How does one binding surface cover greasy side chains while also satisfying the lysines, serines and exposed backbone around them? That is the problem posed by this site on uS11, a small ribosomal subunit protein from a Patescibacteria bacterium. The binder is an antibody Fv, numbered sequentially along each chain. All structures and binding effects here are model predictions, so experiments might show something different.

Target: MSPISKSKPSTTKITRTIPRGRIYITATFNNTIVSITDEKGNVVCWSSTGGSGFSGSRKSSPYAATVTVENAINKAKAYGMHEMELFLKGPGPGRDAALRVLRAQKIHVPMIADLTPVPHNGTKPRKQKHNR

Starting antibody: VH: DVQLQESGPSLVKPSQTLSLTCSVTGDDIENDAWSWIRKFPGNRLEYMGFVFNEEIPNYNPSLKSRISITRDTSKNQYYLDLNSVTTEDTATYYCANGYLEYWGQGTLVTVSA VL: DIVLTQSPATLSVTPGNSVSLSCRASQSVSNFLHWYQQKSHESPRLLIKYVSQRFSGIPSRFSGSGSGTDFTLSINSVETEDFGMYFCQQDVMLPPTFGGGTKLEIK

Modelled complex:
């Protein structure tokens, strides 16, 4: 959507409201990328450690992962989103950060799915059940 | 030190598809979202869309029926296709990362008969 | 879409003086408001992230303030290289949107 250069609208302009959505977290050891979508899977906001003000080796810290998740969730609140299905991928610190931040922000999480690929050679990434 | 470079035609005829390439160096395109932005005559900036992770694009609704943004991780490139162009699509086109921190130099595309 | 309205459209200033540029949002953007500079024939340059955080390499004479819907970019002691266009941008909601810009020019 192009920016509108017109004067302030005088209307009860309907803000796009998305009360339920999905949060996708790709948590590698080097980066955390968070994508939040509507129920149909269309991305409505996102965050990464780069965009959260971190660079270089600091992108891998648990603190950077926490800030990244917080930024994405704070953007989702502008849509009125209070419920998110959680999709996790990867073993990095963003995984635990996501669970902690969602609980602290009191976002209702009706479902948690782990999308981490299972290596063919029988080695499994650690899985963590999210609740509470 | 992320660097982005746009390439493609500078002149496109109405009703055709505008196709641009952004070549990225200094980062793996798998690590970020990658955006296209255009600047119209008169200094109006418009965010066109981005591609992220597993080819889940998000497009400005004003362009949704005409726009496609794709990537090729093996070439470290991503692409803009804008269908059915008109003279109103004449603009300078920029590629940038998802947080608009690193921008290409821009390429002027003129749409005229 | 969130509309960002910048004022004034043009601001004339003598180098050495200080200026403030306004950006108003049609609804709250929280702290997801960023500022860019664009000089003639150049790409936009990120100045300020998240209202008040200067991007790497940006001189300390640039500062930002505000919250919610009202934001200000301040330039203390304007230098000749500062003339050009300034845009605010929100990315709290997709699509990201830009303000119409303020042209900073020599008085």
């Amino acid at each position: 959507m192009s920016p509108i250069s017109k004067s302030k609208p005088s209307t009860t302009k309907i803000t796009r409201t998305i009360p339920r959505g999905r949060i996708y977290i790709t948590a590698t050891f080097n980066n955390t990328i968070v994508s939040i979508t509507d129920e149909k899977g269309n991305v409505v906001c996102w965050s990464s450690t780069g965009g959260s003000g971190f660079s270089g080796s600091r992108k891998s810290s648990p603190y950077a992962a926490t800030v990244t998740v917080e930024n994405a969730i704070n953007k989702a609140k502008a849509y009125g989103m209070h419920e998110m299905e959680l999709f996790l991928k990867g073993p990095g610190p963003g995984r635990d950060a996501a669970l902690r931040v969602l609980r602290a922000q009191k976002i209702h999480v009706p479902m948690i799915a782990d999308l981490t690929p299972v290596p063919h050679n029988g080695t499994k990434p650690r899985k963590q059940k999210h609740n509470r | 030190d992320v660097q982005l470079q746009e390439s493609g035609p500078s002149l496109v005829k109405p009703s055709q598809t505008l196709s641009l390439t952004c070549s990225v160096t200094g980062d793996d395109i798998e690590n970020d979202a990658w955006s296209w932005i255009r600047k119209f005559p008169g200094n109006r900036l418009e965010y066109m869309g981005f591609v992220f992770n597993e080819e889940i694009p998000n497009y400005n609704p004003s362009l949704k029926s005409r726009i496609s943004i794709t990537r090729d991780t093996s070439k470290n490139q991503y692409y803009l296709d804008l269908n059915s162009v008109t003279t109103e699509d004449t603009a300078t086109y920029y590629c940038a990362n998802g947080y608009l921190e690193y921008w290409g130099q821009g390429t002027l595309v003129t749409v005229s008969a | 879409d969130i509309v960002l309205t910048q004022s004034p459209a043009t601001l004339s200033v003598t180098p050495g003086n200080s200026v403030s540029l306004s950006c108003r949002a049609s609804q709250s953007v929280s702290n997801f408001l960023h500022w860019y500079q664009q000089k003639s024939h150049e790409s936009p340059r990120l100045l300020i992230k998240y209202v008040s955080q200067r991007f790497s390499g940006i001189p300390s004479r640039f500062s930002g303030s505000g919250s919610g819907t009202d934001f200000t970019l301040s330039i203390n002691s304007v230098e000749t290289e500062d003339f050009g266009m300034y845009f605010c941008q929100q990315d709290v909601m997709l699509p990201p949107t830009f303000g119409g810009g303020t042209k900073l020019e020599i008085k």

VH lies across the target's strands, around Ile33 and Trp46, while VL covers a helix carrying Asn71, Lys75 and Tyr79. Each mutant is compared with the parent sequence, meaning the best design so far. Antibody residues are marked VH or VL, and unmarked ones belong to the target.

## Mutant 1: VL 92 and 93

Any binding penalty from VL Val92 to Asp with VL Met93 to Trp?

Prediction: Yes, a large one. In the parent, these CDR-L3 residues rest on the helix, valine against Lys75 and methionine against Ala78 and Tyr79. The mutant cannot be placed reliably, so the cause could be the new charge, the new bulk or both.

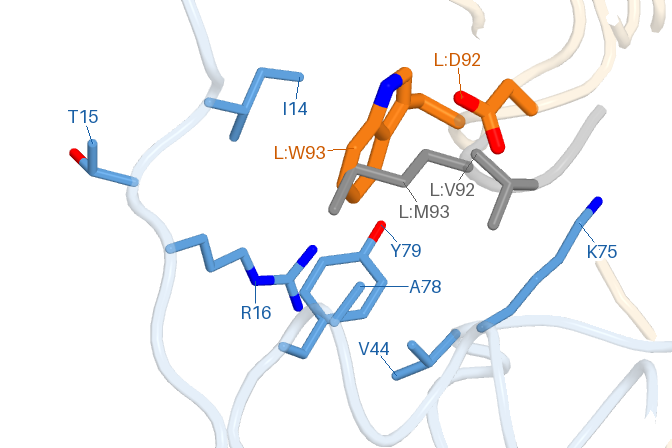
VL Val92 to Asp and Met93 to Trp near Lys75, Ala78 and Tyr79, with old side chains gray, new ones orange and target residues blue. Only one of the repeated predictions is pictured each time, with dashes for its possible hydrogen bonds; a bond that most other predictions lack is treated as absent in the text.

## Mutant 2: VH 52 and VL 92

Suppose we swap VH Phe52 to Tyr and VL Val92 to Lys. Is that an upgrade for binding?

Prediction: No, a downgrade. The CDR-H2 ring keeps Ile33 and Ser35, reaches Thr26 and adds a hydrogen bond to Ser35. But the lysine only grazes Lys75, and the shifted antibody loses the VL Asp91 salt bridge to that residue. Repulsion between the lysines is a plausible, unisolated cause.

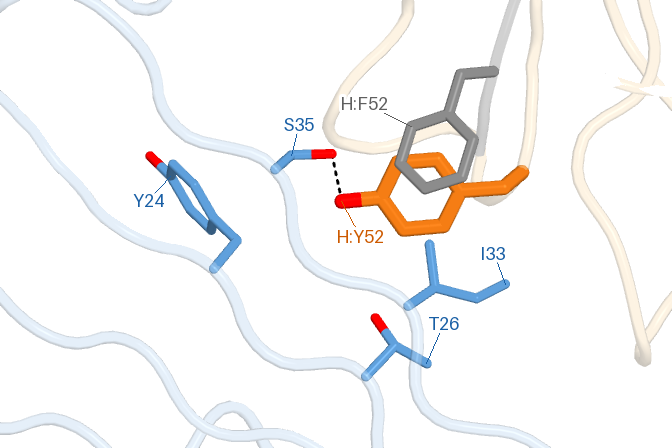
VH Phe52 to Tyr beside Thr26, Ile33 and Ser35.

## Mutant 3: VL 32 and 92

Is binding lost with VL Phe32 to Asp and VL Val92 to Ala?

Prediction: Yes, it declines sharply. The CDR-L1 phenylalanine lies against Asn71, Asn74 and Lys75, and the valine also covers Lys75. No dependable complex emerges. Shrinking both probably strips nonpolar cover from the helix.

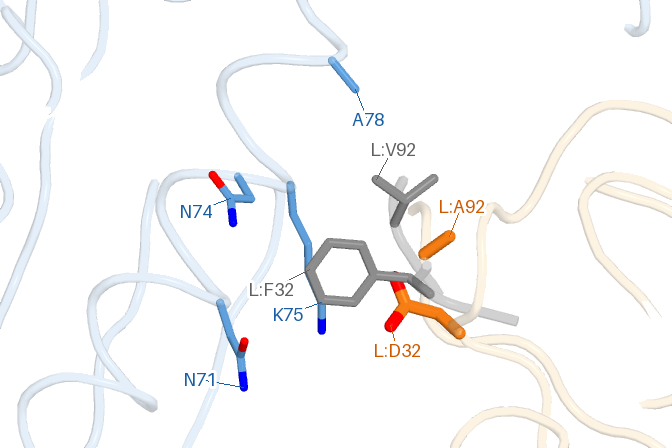
VL Phe32 to Asp and Val92 to Ala near Asn71, Asn74 and Lys75.

## Mutant 4: VH 98

Verdict on VH Gly98 to Met?

Prediction: Strongly detrimental. This CDR-H3 glycine just brushes Trp46, whereas methionine presses against Trp46 and Ser47. The antibody moves and picks up other contacts, but VH Ala33 leaves Trp46 and VL Leu94 leaves Cys45. The added side chain seems to disrupt an existing fit.

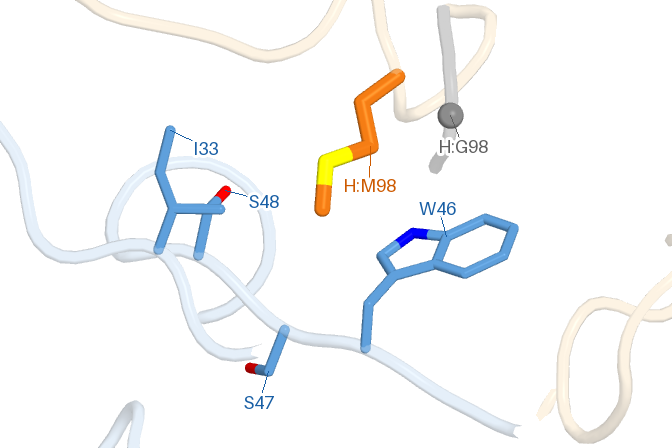
VH Gly98 to Met near Trp46 and Ser47.

## Mutant 5: VH 32

Does VH Asp32 to Asn leave binding affinity intact?

Prediction: No, affinity drops. Both versions of this CDR-H1 residue touch the target only lightly, around Ser48. The antibody resettles, however, losing backbone hydrogen bonds from VH Tyr99 to Trp46 and from VL Tyr50 to Gly51. The cost looks indirect.

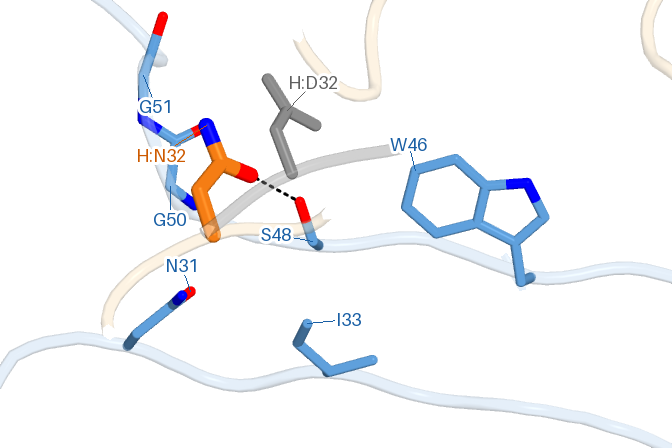
VH Asp32 to Asn near Asn31, Trp46 and Ser48.

## Mutant 6: VH 32

Any binding penalty from VH Asp32 to Gly?

Prediction: Yes, a heavy one, with no trustworthy binding arrangement. The aspartate's faint contacts with Trp46 and Ser48 do not explain this. Glycine may make the loop too flexible.

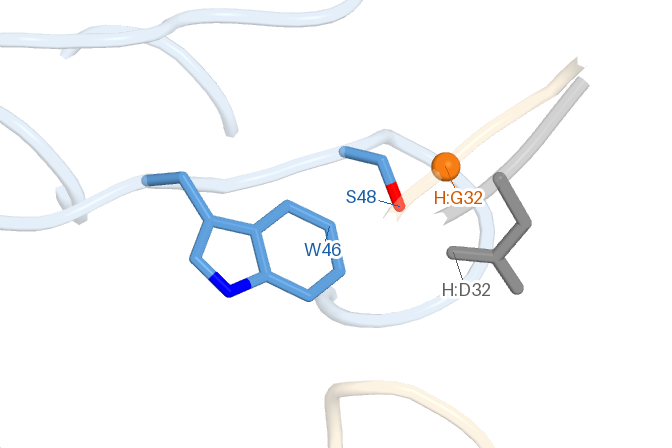
VH Asp32 to Gly near Trp46 and Ser48.

## Mutant 7: VL 32 and 94

Would swapping VL Phe32 to Pro and VL Leu94 to Ile be an upgrade for binding?

Prediction: No, a downgrade. Proline keeps only a trace of the ring's helix contact. Isoleucine still meets Val43 and Val44, but lacks leucine's contact with Cys45 and its backbone hydrogen bonds to Val44 and Tyr79. Neighboring CDR-L3 contacts also lapse as the antibody moves. Either substitution could be responsible.

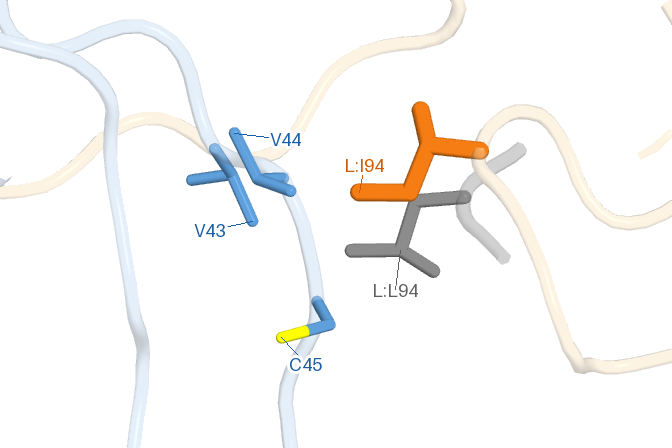
VL Leu94 to Ile beside Val43, Val44 and Cys45, with the old binder overlaid on the new pose.

## Mutant 8: VH 54 and 99

Is binding lost with VH Glu54 to Tyr and VH Tyr99 to Ile?

Prediction: No, it is roughly preserved, and the parent stays. VH 54 goes from no lasting contact to skimming Lys89. In CDR-H3, isoleucine retains Gly51 but gives up tyrosine's packing and hydrogen bonds with Trp46 and Ser47. A new hydrogen bond from VH Asp32 to Ser48 may compensate. Despite its many contacts, VH Tyr99 appears replaceable.

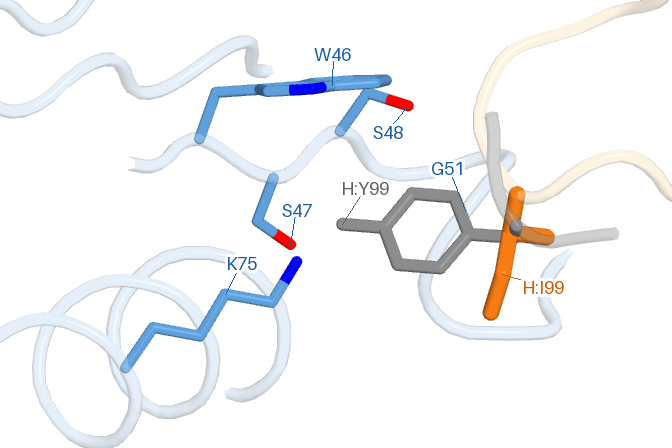
VH Tyr99 to Ile near Trp46, Ser47 and Gly51.

## Mutant 9: VL 50

Verdict on VL Tyr50 to Pro?

Prediction: Detrimental. The CDR-L2 tyrosine lies against Gly51 and Ser52 and hydrogen-bonds to the Gly51 backbone. Proline, short and lacking a hydroxyl, makes no lasting contact, and the backbone pairing of VL Leu94 with Val44 also goes. This spot seems to need reach and a hydrogen-bond donor.

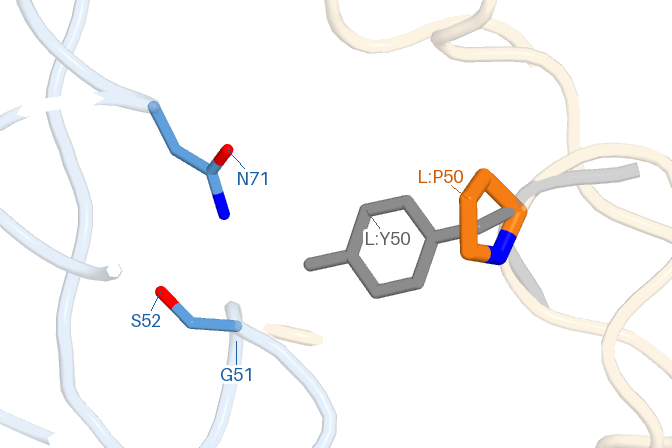
VL Tyr50 to Pro near Gly51, Ser52 and Asn71.

## Mutant 10: VH 99 and VL 32

Do VH Tyr99 to Pro and VL Phe32 to Arg leave affinity intact?

Prediction: No, it drops steeply. One ring is removed from Trp46 and Ser47, the other from the helix, and no convincing complex forms. Proline may distort CDR-H3, or arginine may repel Lys75, but this pair cannot separate those explanations.

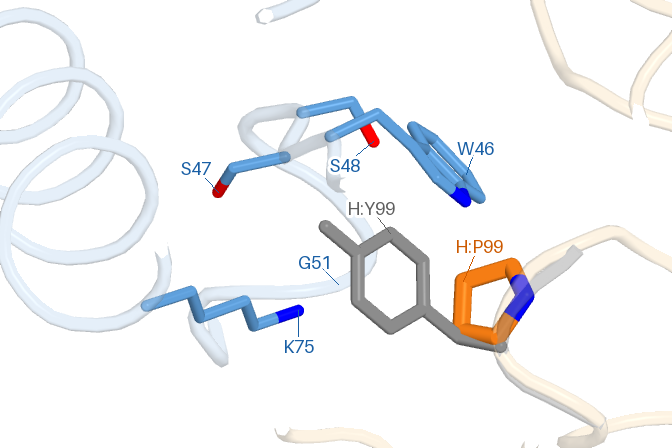
VH Tyr99 to Pro near Trp46, Ser47 and Gly51, with the mutant overlaid on the parent's pose.

## Mutant 11: VH 32 and VL 91

Any binding penalty from VH Asp32 to Glu with VL Asp91 to Thr?

Prediction: Yes, a severe one, and the antibody's placement is uncertain. Neutral threonine cannot reproduce the CDR-L3 salt bridge to Lys75. That is a likely cost, though the longer acid at VH 32, near Trp46 and Ser48, may contribute.

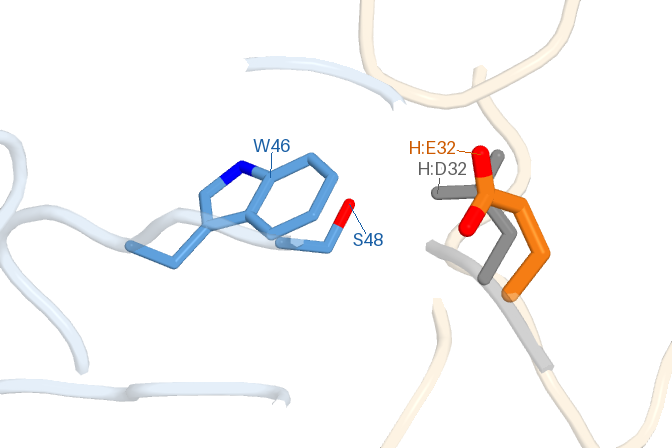
VH Asp32 to Glu near Trp46 and Ser48, with the mutant overlaid on the parent's pose.

## Mutant 12: VL 32

Suppose we swap VL Phe32 to Glu. Is that an upgrade for binding?

Prediction: No, a downgrade. Glutamate forms a salt bridge with Lys75, but VL Asp91 loses its own, and the ring's packing along the helix disappears. VH Tyr99 also slips from Ser47. The mutant apparently trades one ion pair for another while sacrificing a broad contact.

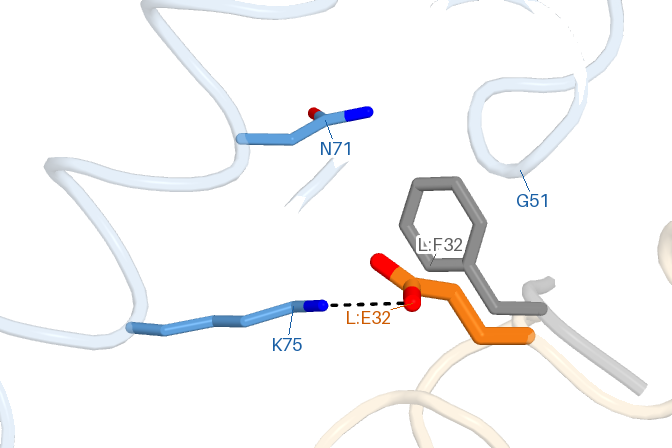
VL Phe32 to Glu near Asn71 and Lys75, with the old binder overlaid on the new pose.

## Mutant 13: VH 31 and 99

Is binding lost with VH Asn31 to Asp and VH Tyr99 to Glu?

Prediction: No, it is gained, and this pair becomes the parent sequence. The CDR-H1 aspartate keeps the backbone hydrogen bond to the target's Asn31 and adds packing and hydrogen bonding with Asn30. Glutamate exchanges tyrosine's bonds to Trp46 and Ser47 for bonds to the side chain and backbone of Ser48.

As the antibody shifts, VL Tyr50 gains a hydrogen bond to Asn71 and VL Leu94 loses its bond to Tyr79. Carboxylates are strong acceptors, which may suit this patch of amides and hydroxyls, although neither substitution can be credited alone.

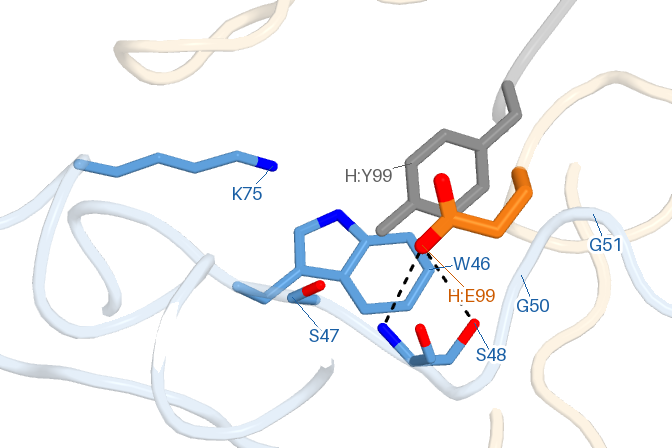
VH Tyr99 to Glu near Trp46, Ser47, Ser48 and Gly50.

## Mutant 14: VH 33 and VL 32

Verdict on VH Ala33 to Ser with VL Phe32 to Tyr?

Prediction: Detrimental. Serine loses alanine's contact with Trp46 and merely grazes Ile33. Tyrosine hydrogen-bonds to the Asn71 backbone and keeps Lys75, but lets go of Asn74. Each adds a hydroxyl where nonpolar packing may be more useful, and either could carry the cost.

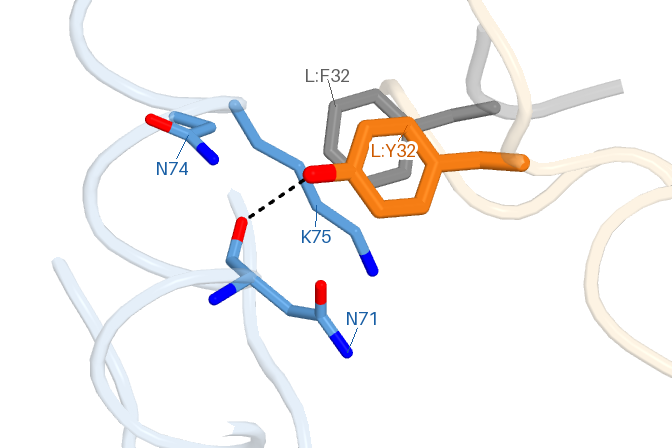
VL Phe32 to Tyr beside Asn71, Asn74 and Lys75.

## Mutant 15: VH 57

Does VH Pro57 to Lys leave affinity intact?

Prediction: Affinity actually increases, making this the new parent sequence. The proline has no lasting target contact, and lysine only brushes Val43. The gains come elsewhere: VH Asp31 bonds to the Phe29 backbone, VH Phe52 meets Thr28, and VH Asn58 bonds to the Val43 backbone, though VL Leu94 loses its pairing with Val44. Removing a rigid proline may let CDR-H2 settle better.

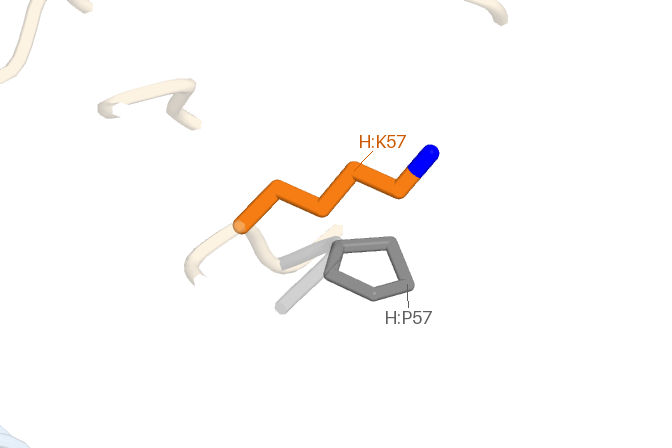
VH Pro57 to Lys, with the old binder overlaid on the new pose and no target residue close enough to draw.

## Mutant 16: VH 32 and 101

Any binding penalty from VH Asp32 to Asn with VH Glu101 to Gln?

Prediction: None to speak of, and no bonus either, so the parent stays. Light touches become hydrogen bonds, from asparagine to Asn31 and from CDR-H3's glutamine to the Gly50 backbone. Meanwhile VH Glu99 switches its backbone partner from Ser48 to Gly51. The changes seem to balance out.

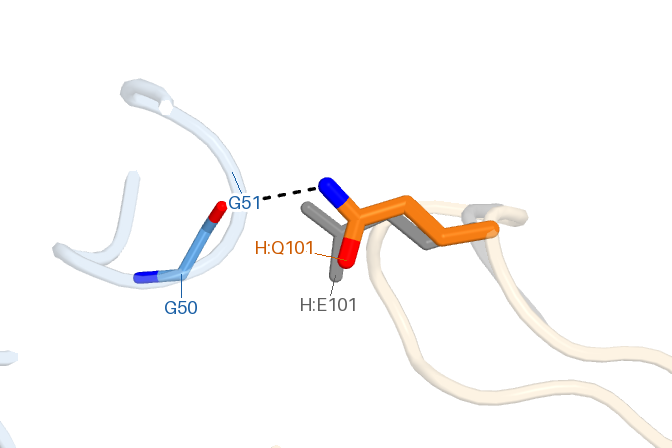
VH Glu101 to Gln beside Gly50 and Gly51.

## Mutant 17: VH 32

Would swapping only VH Asp32 to Asn be an upgrade for binding?

Prediction: No, more of a wash, and it is not kept. Asparagine again bonds to Asn31, where aspartate only skims Asn31 and Ser48. The same substitution hurts the starting antibody in mutant 5, so its effect evidently depends on the surrounding sequence.

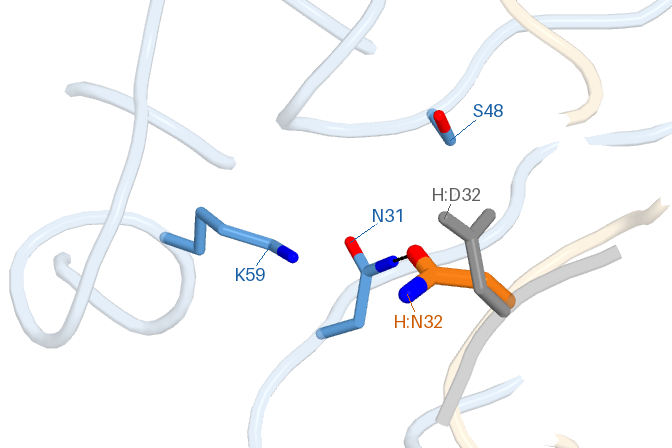
VH Asp32 to Asn near Asn31 and Ser48.

## What this target wants

The best design is mutant 15, carrying VH Asn31 to Asp, Pro57 to Lys and Tyr99 to Glu. It is predicted to bind far better than the start, with a confidently modelled interface.

Final antibody: VH: DVQLQESGPSLVKPSQTLSLTCSVTGDDIEDDAWSWIRKFPGNRLEYMGFVFNEEIKNYNPSLKSRISITRDTSKNQYYLDLNSVTTEDTATYYCANGELEYWGQGTLVTVSA VL: DIVLTQSPATLSVTPGNSVSLSCRASQSVSNFLHWYQQKSHESPRLLIKYVSQRFSGIPSRFSGSGSGTDFTLSINSVETEDFGMYFCQQDVMLPPTFGGGTKLEIK

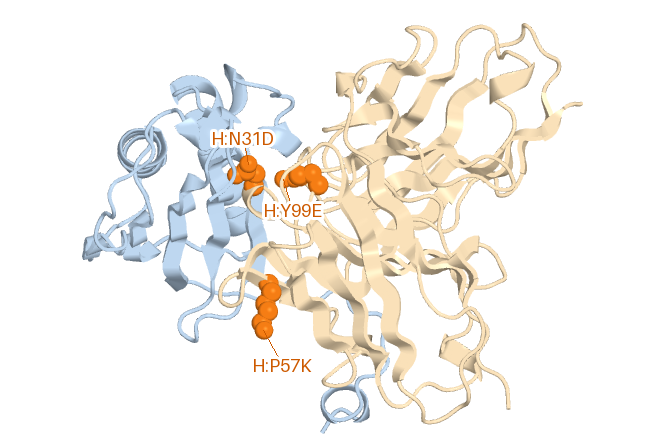
The final complex, with the target pale blue, the binder pale orange and side chains that differ from the start as orange spheres.

On the helix, the predictions favor one acid surrounded by nonpolar side chains. VL Asp91 pairs with Lys75, VL Phe32 and Val92 cover that lysine, and VL Met93 lies against Ala78 and Tyr79. Nearby, VL Tyr50 supplies hydrogen bonds to Gly51 and Asn71.

On the strands, they favor a close hydrophobic fit: VH Ala33 and Phe50 against Trp46, VH Phe52 against Ile33, and VL Leu94 along Val43 to Cys45, with glycine leaving room at VH 98. At the polar patch, they favor the pairing of VH Asp31, facing Thr28 to Asn31, with VH Glu99, facing Ser48. Lysine is preferred to proline at VH 57, and in the final model VH Glu55 forms a salt bridge with Lys89.

The predictions argue against bulk at VH 98, glycine at VH 32, proline at VL 50 and replacing VL Phe32. Extra charges around Lys75 also appear only in losing mutants, though mostly alongside other substitutions. A new hydrogen bond or salt bridge is no guarantee of better predicted binding, especially when it displaces an existing contact.